# Mutating a minibinder against an EngC GTPase domain

The target is an EngC GTPase domain-containing protein from Paenibacillus.

Target sequence: MDLKILGWNDLWEQQWTRLDRKDTVPARVIGDFGHKYLVTTAFSADIWAEMTGKLQHELHNRSFFPAIGDWVAVQRLEGEERVIIHGILDRKTCISRQGAGSVTHEQIIAANVDTLFIVCALNNDFNVRRIERYLIMAWNSGVNPVILLSKADLCLDVNERLRLIQEASIDVPLHVISAHNN

Starting binder sequence: SIDPAELRADLYRALAEEAAKDGEFAKKPYNVVFSDDNPTGEGGDFTVDQRRLIRRLVREVMIELAAQ

The predicted pose of the binder on its target:
């Protein structure tokens, strides 16, 4: 797979050369599952990844941990279906959410992105304010939001909820993706 | 219950519409987030498997559109 399709360019190449970590290849974080990550590499579209204990210790707090969109240096282990993260390239941009009541609880939502797809379920617990929070974060960061509405099941008042979202997201692309029961 | 083939077709239609507006759309870096404020954990409106499926299909469609 060509990493240029994922946004690899001369900026990242210059950082990669300065990093000079032997026996590693670049990978992009595409999923964050807390203690492990999903990454894309030139040899795998998705593969599980974990940090070394050394790297985790060096980072000191979770705001510096890999986030979706980060470029990382990974080591392929012979005979294993996973890779090891040894380093993180410097972020160009990021989207973060500040924790309630404290600036020290900043949470990184995504790094190095132009487009933010916001997936929302149209269900009985639907809350348009959650979408509004993401729209505000995207606008503050200069990232272009696109809303994807997933019909997890047929709920009552789909058209009314669509109207509420459209009113909150004027000029934001909005698409309904299926989860229709047959 | 999400039918992967139907979901992929819907994603293709949606993302192709955006790519028609901006010829560079599918080549630009992106991320997927879920509005239930639990993008990587258990619980909320989507399971871990559903989140992985949606991310995979978005990736596959974006790669396909970028190749056109």
């Amino acid at each position: 797979m060509d990493l240029k399709i994922l946004g690899w360019n001369d900026l990242w190449e210059q950082q990669w050369t300065r990093l000079d970590r032997k026996d590693t290849v670049p990978a992009r974080v595409i999923g964050d599952f807390g203690h492990k990550y999903l990454v894309t590499t030139a040899f795998s579209a998705d593969i599980w990844a974990e940090m070394t204990g050394k790297l985790q210790h060096e980072l000191h707090n979770r705001s510096f941990f890999p986030a979706i969109g980060d470029w990382v240096a990974v080591q392929r282990l012979e005979g294993e279906e996973r890779v090891i993260i040894h380093g993180i390239l410097d972020r160009k941009t990021c989207i973060s959410r500040q924790g309630a009541g404290s600036v020290t609880h900043e949470q990184i939502i995504a790094a190095n992105v132009d487009t933010l797809f916001i997936v929302c379920a149209l269900n009985n617990d639907f809350n348009v304010r959650r979408i509004e929070r993401y729209l505000i974060m995207a606008w503050n960061s200069g990232v272009n939001p696109v809303i994807l509405l997933s019909k997890a099941d047929l709920c009552l008042d789909v058209n009314e909820r669509l109207r509420l979202i459209q009113e909150a997201s004027i000029d934001v692309p909005l698409h309904v993706i299926s989860a229709h029961n047959n | 219950s999400i039918d992967p083939a139907e979901l992929r077709a819907d994603l293709y239609r949606a993302l192709a519409e955006e790519a028609a507006k901006d010829g560079e759309f599918a080549k630009k870096p992106y991320n997927v987030v879920f509005s239930d404020d639990n993008p990587t954990g258990e619980g909320g409106d989507f399971t871990v498997d559903q989140r992985r499926l949606i991310r995979r299909l978005v990736r596959e469609v974006m790669i396909e559109l970028a190749a056109q």

All structures and outcomes here come from computer prediction, and real binding may differ.

## Design 1: Leu15Phe

Leu15Phe leaves predicted binding about level with the starting binder, which remains the baseline. Leucine in the binder's first helix already rests against the target's Phe117. The larger ring also reaches target Leu148, with no evident benefit.

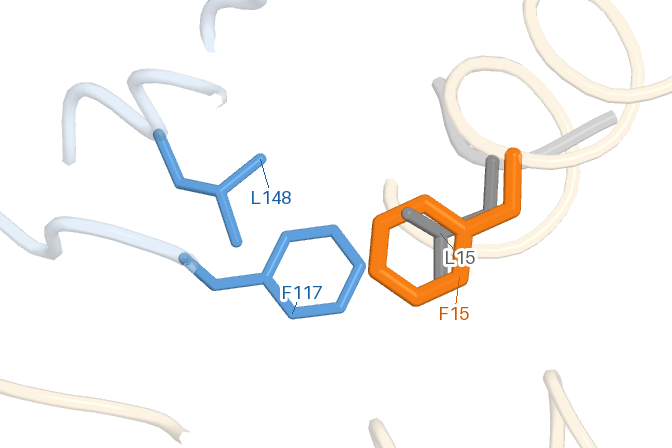
Leu15Phe beside target Phe117 and Leu148, with the old side chain gray, the new one orange and target residues blue. Each close-up shows one of several predicted models, with close polar atoms joined by dashes; the text goes by what most predictions agree on, which may be fewer bonds.

## Design 2: Lys28Arg, Arg59Gln, Ile63Ala

Together, these mutations are predicted to boost binding, and all three enter the baseline. In the second helix, Gln59 trades arginine's salt bridge to target Asp46 for hydrogen bonds to target Thr40 and the Ala45 backbone. Binder Arg56 now pairs with Asp46 instead. Loop residue 28 still leans on target Asp114, and position 63 remains peripheral. The new hydrogen bonds may help, but the credit belongs to the combination.

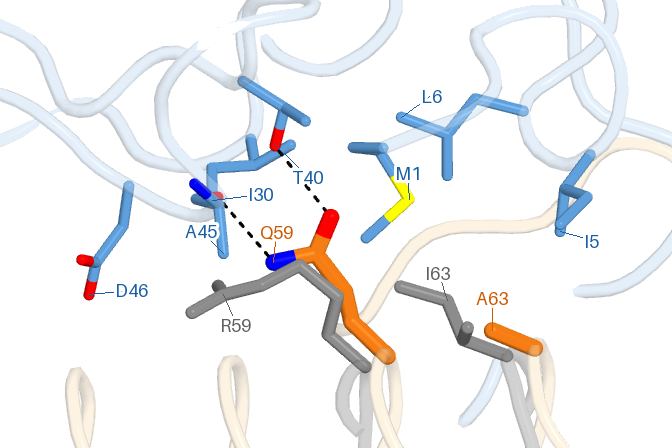
Arg59Gln and Ile63Ala near target Met1, Ile5, Thr40, Ala45 and Asp46.

## Design 3: Glu17Asp, Arg55Lys, Arg56Gln

The modelled interface deteriorates with this set, so the baseline stands. In the second helix, Lys55 loses arginine's packing and hydrogen bond with target Ile30, and neutral Gln56 cannot keep the salt bridge to target Asp46. In the first helix, the shorter Asp17 only grazes target His175. Any of these losses could contribute.

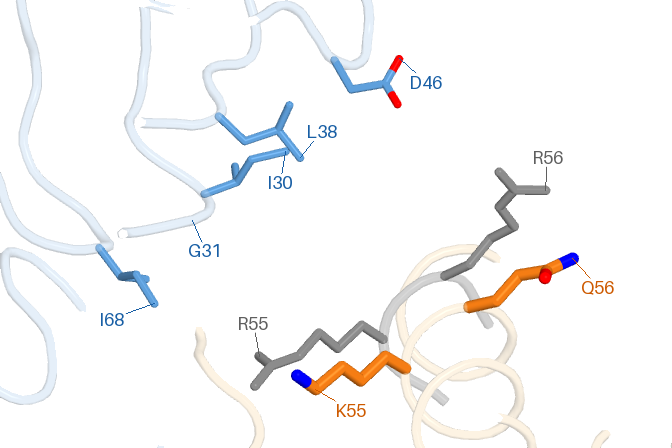
Arg55Lys and Arg56Gln near target Ile30, Leu38 and Asp46.

## Design 4: Ser1Phe, Phe25Asp, Val48Leu

This variant is predicted to bind worse and is set aside. Phe1 adds a terminal contact with target Asn182, and Leu48 keeps valine's partners, target Phe33 and Trp48. In the loop after the first helix, Asp25 gives up phenylalanine's contact with target Phe117, as do binder Val58 and Met62. Putting a charge into this hydrophobic cluster is a plausible cause.

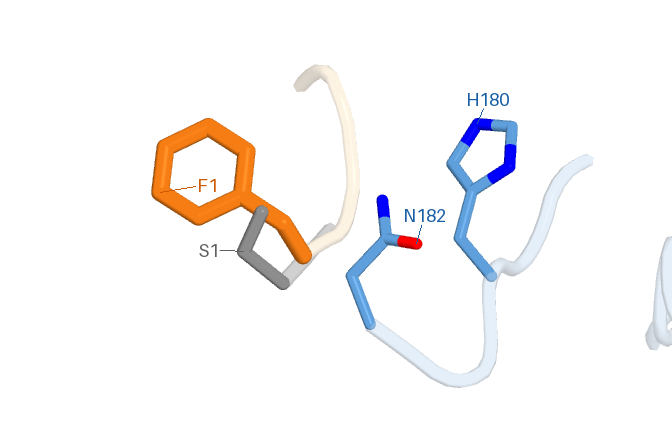
Ser1Phe beside target His180 and Asn182.

## Design 5: Ile2Met, Leu7Phe, Pro29Thr

These mutations are expected to hurt, leaving the baseline in place. Met2 loses isoleucine's packing on target His180, while Phe7 keeps target Ile177 and adds Ser178. Just before the binder's strand, Thr29 retains proline's backbone pairing and adds hydrogen bonds to target Asn112 and Asp114. The contacts do not readily explain the decline, though losing proline's rigidity could matter.

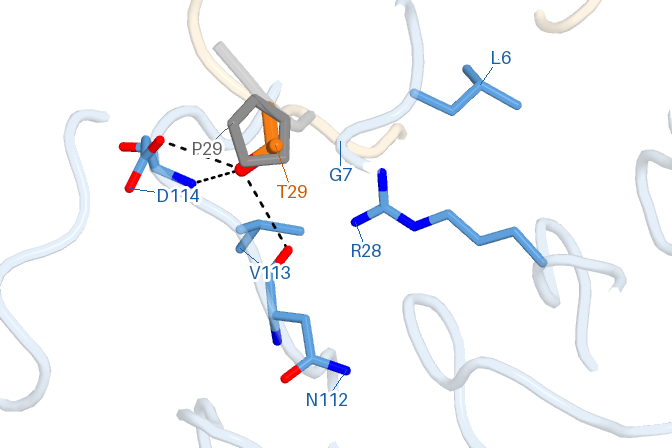
Pro29Thr near target Asn112, Val113 and Asp114.

## Design 6: Asp10Asn, Val48Ala, Ala63Ser

Predicted binding falls sharply with this trio, and none is kept. In the first helix, Asn10 exchanges aspartate's hydrogen bonds with target Ser178 for one to the Ile177 backbone. Ser63 loses a marginal contact. Ala48 no longer reaches target Phe33 and Trp48, while binder Arg52 loses packing and Arg56 its salt bridge. The second helix may have lost an anchor.

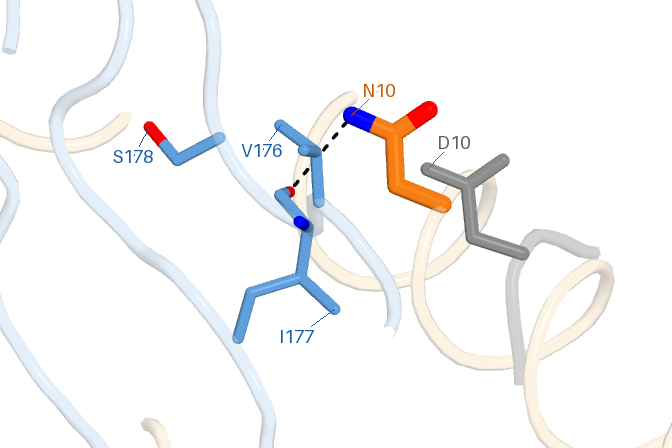
Asp10Asn beside target Val176, Ile177 and Ser178.

## Design 7: Ile2Leu, Ser35His, Gln59Met

The combination is predicted to diminish binding and is dropped. Leu2 shifts from target His180 to Ala179. At the end of the binder's strand, His35 keeps serine's backbone pairing and gains a hydrogen bond to target Ala121, but loses contact with Tyr134. Met59 packs against target Thr40 and Ala45 without glutamine's hydrogen bonds. Binder Asp45 also loses its salt bridge to target Arg130, so lost polar interactions may outweigh the gains.

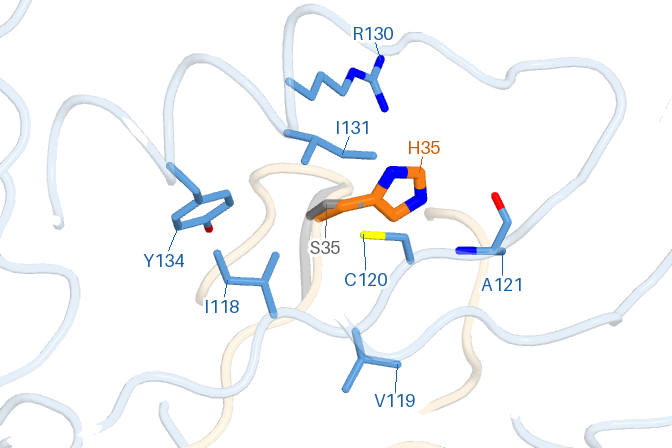
Ser35His among target Val119, Cys120, Ala121, Arg130 and Tyr134.

## Design 8: Val32Ala

Val32Ala alone is expected to hurt, so valine stays. From the middle of the binder's strand, valine presses against target Phe117, which alanine only brushes. Neighboring binder residues lose contacts too. Valine's branched side chain probably both fills this space and favors the extended backbone needed for strand pairing.

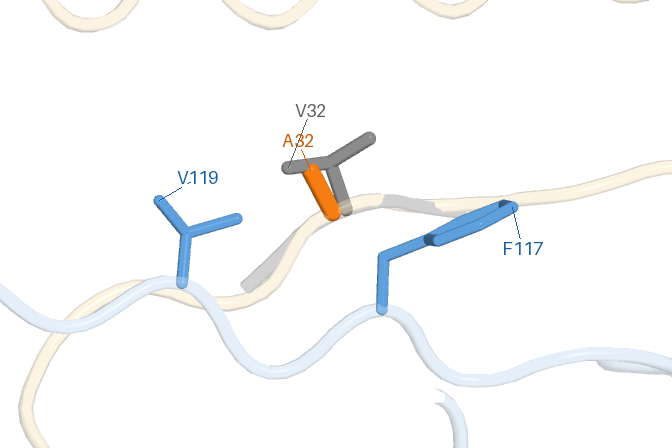
Val32Ala beside target Phe117 and Val119.

## Design 9: Arg55Ile

With Arg55Ile, the modelled interface improves, and this becomes the baseline. Isoleucine gives up arginine's hydrogen bond to the target Ile30 backbone, but packs against both Ile30 and Leu38. Binder Pro39 also settles against target Phe33 and Gly34. This nonpolar patch seems to suit a hydrophobic side chain better than a long, charged one.

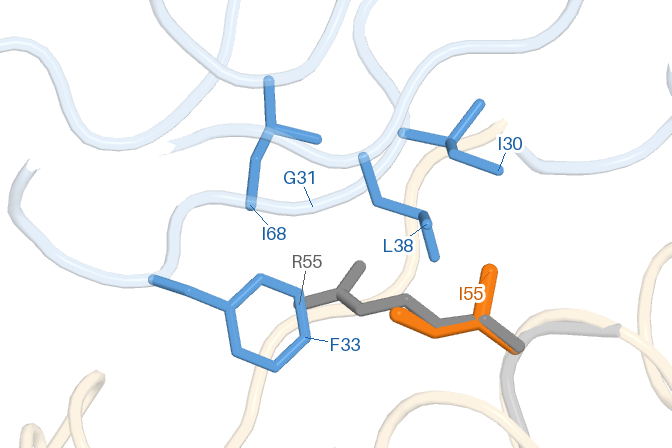
Arg55Ile near target Ile30, Phe33 and Leu38.

## Design 10: Leu11Lys

Leu11Lys is predicted to diminish binding severely and is discarded. In the baseline, leucine in the first helix lies against target Ile177. The variant yields no reliable binding pose, so its contacts cannot be read. A likely explanation is the cost of burying a charge at a hydrophobic contact.

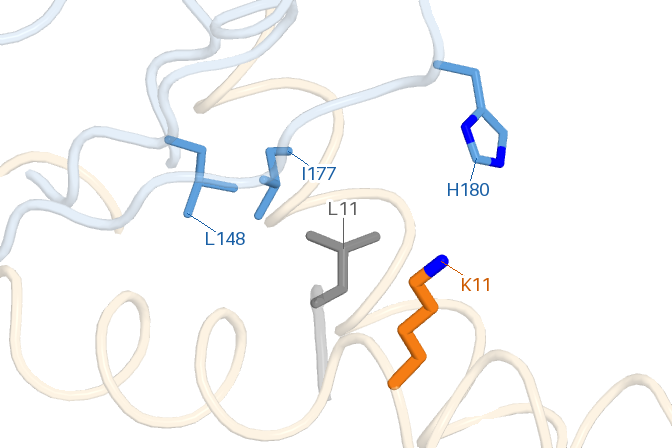
Leu11Lys, overlaid on the baseline's pose, near target Leu148, Ile177 and His180.

## Design 11: Glu6Gln

Glu6Gln makes little difference to predicted binding, and the baseline keeps glutamate. Near the start of the first helix, glutamate skims target Ser178 and glutamine skims Ala179. Charge seems unimportant at this edge of the interface.

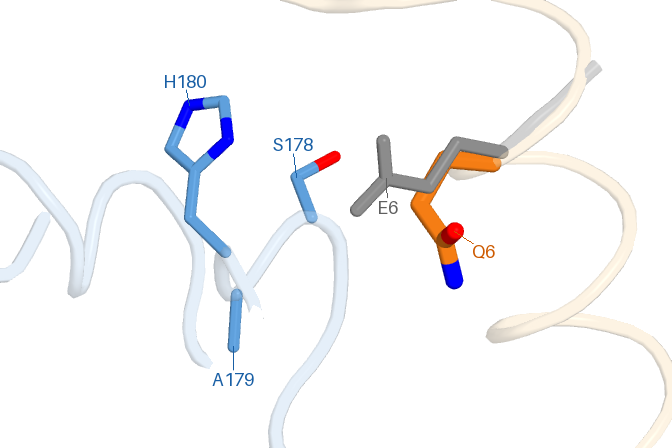
Glu6Gln near target Ser178, Ala179 and His180.

## Design 12: Arg28Lys

Restoring lysine leaves the modelled interface about as good, and Arg28 stays. Both positive side chains lie against target Asp114. This suggests that the gain in design 2 owed more to the mutations at 59 and 63, singly or together.

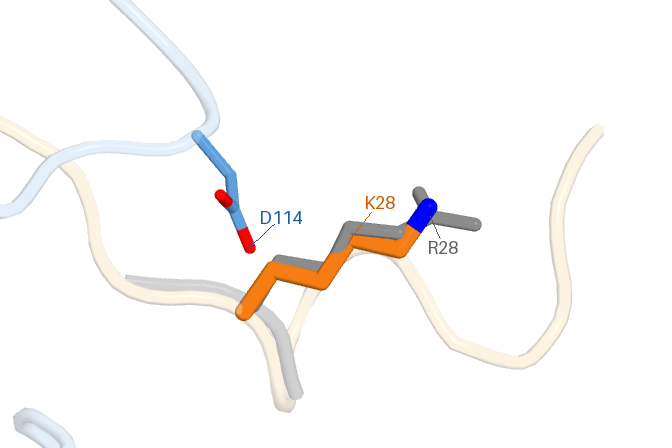
Arg28Lys beside target Asp114.

## Design 13: Asp10Asn, Asp37Glu, Ile55Tyr

This set is expected neither to help nor to hurt, and the baseline holds. Asn10 again shifts its hydrogen bonding to the target Ile177 backbone. In the loop after the strand, Glu37 keeps the salt bridges to target Arg97 and Arg133 but loses a hydrogen bond to Tyr134. Tyr55 covers the same target patch as isoleucine and extends to Gly31 and Phe33. Gains and losses may cancel, but Asn10 looks unlikely to explain design 6 by itself.

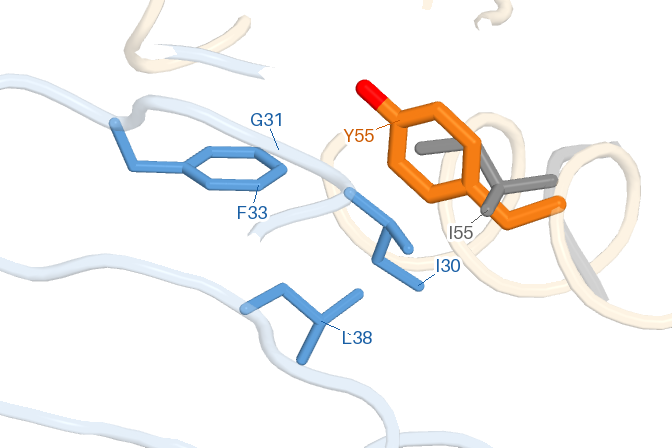
Ile55Tyr against target Ile30, Gly31, Phe33 and Leu38.

## Design 14: Glu18Trp, Asp45Trp, Val48Tyr

With these aromatic substitutions the binder is predicted to bind worse, so none is adopted. Trp18 keeps glutamate's contacts with target Pro173 and His175. In the loop before the second helix, Trp45 adds packing and removes a like-charge approach to target Asp125, but forfeits the Arg130 salt bridge and Asn123 hydrogen bond. Tyr48 gains a hydrogen bond to the target Phe33 backbone but loses Trp48. Extra bulk apparently does not repay these losses.

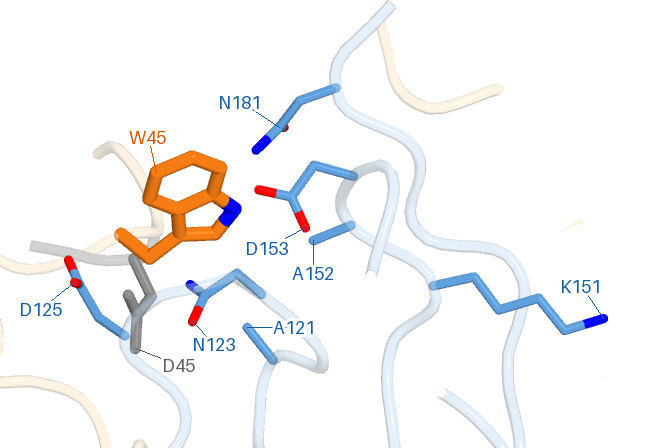
Asp45Trp near target Ala121, Asn123, Asp125 and Ala152.

## Design 15: Glu17Asp

Glu17Asp leaves predicted binding essentially unchanged and is not carried forward. Here, either acid rests against target His175. That points toward the mutations at 55 and 56 as the likelier trouble in design 3.

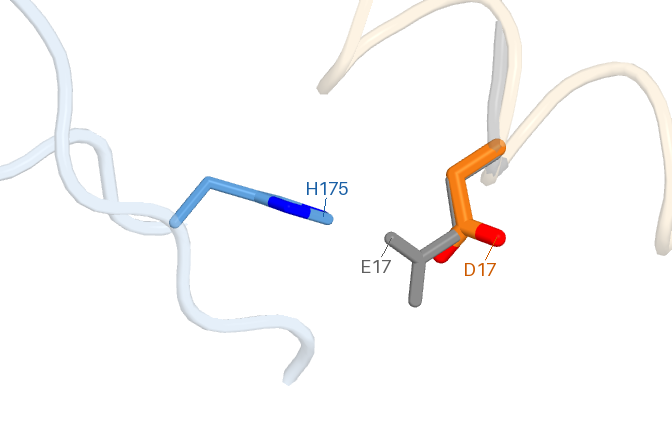
Glu17Asp beside target His175.

## What the target wants from a binder

The best binder is design 9, carrying Lys28Arg, Arg55Ile, Arg59Gln and Ile63Ala. It is predicted to bind far better than the start, with a confidently modelled interface.

Final sequence: SIDPAELRADLYRALAEEAAKDGEFAKRPYNVVFSDDNPTGEGGDFTVDQRRLIIRLVQEVMAELAAQ

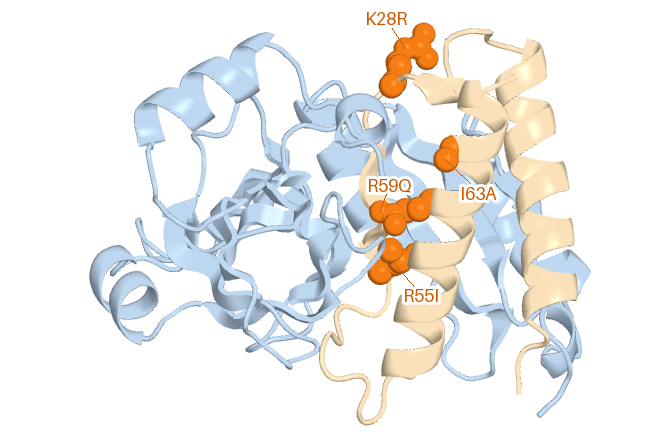
The final complex, with the target pale blue, the binder pale orange and side chains that differ from the start as orange spheres.

The predictions favor a binder whose residues 29 to 35 pair backbone to backbone with the target's Asp114 to Val119, flanked by hydrophobic side chains. Binder Val32 and Leu11, against target Phe117 and Ile177, have the clearest support, since each was changed alone. Binder Leu15, Phe25, Val58 and Met62 complete the cluster around Phe117. On the second helix, the models prefer a hydrophobic residue at 55 against target Ile30 and Leu38. Valine at 48, against target Phe33 and Trp48, also looks worth keeping, although it was only changed alongside other mutations.

The favored polar contacts, on less direct evidence, are binder Gln59 with target Thr40 and Ala45, an acid at binder 37 with target Arg97 and Arg133, binder Asp45 with target Arg130, and an arginine from the second helix with target Asp46. Binder positions 6, 17 and 28 tolerate conservative swaps.

The predictions argue against placing charges at hydrophobic contacts, shrinking well-packed side chains, and giving up salt bridges or hydrogen bonds merely to add bulk.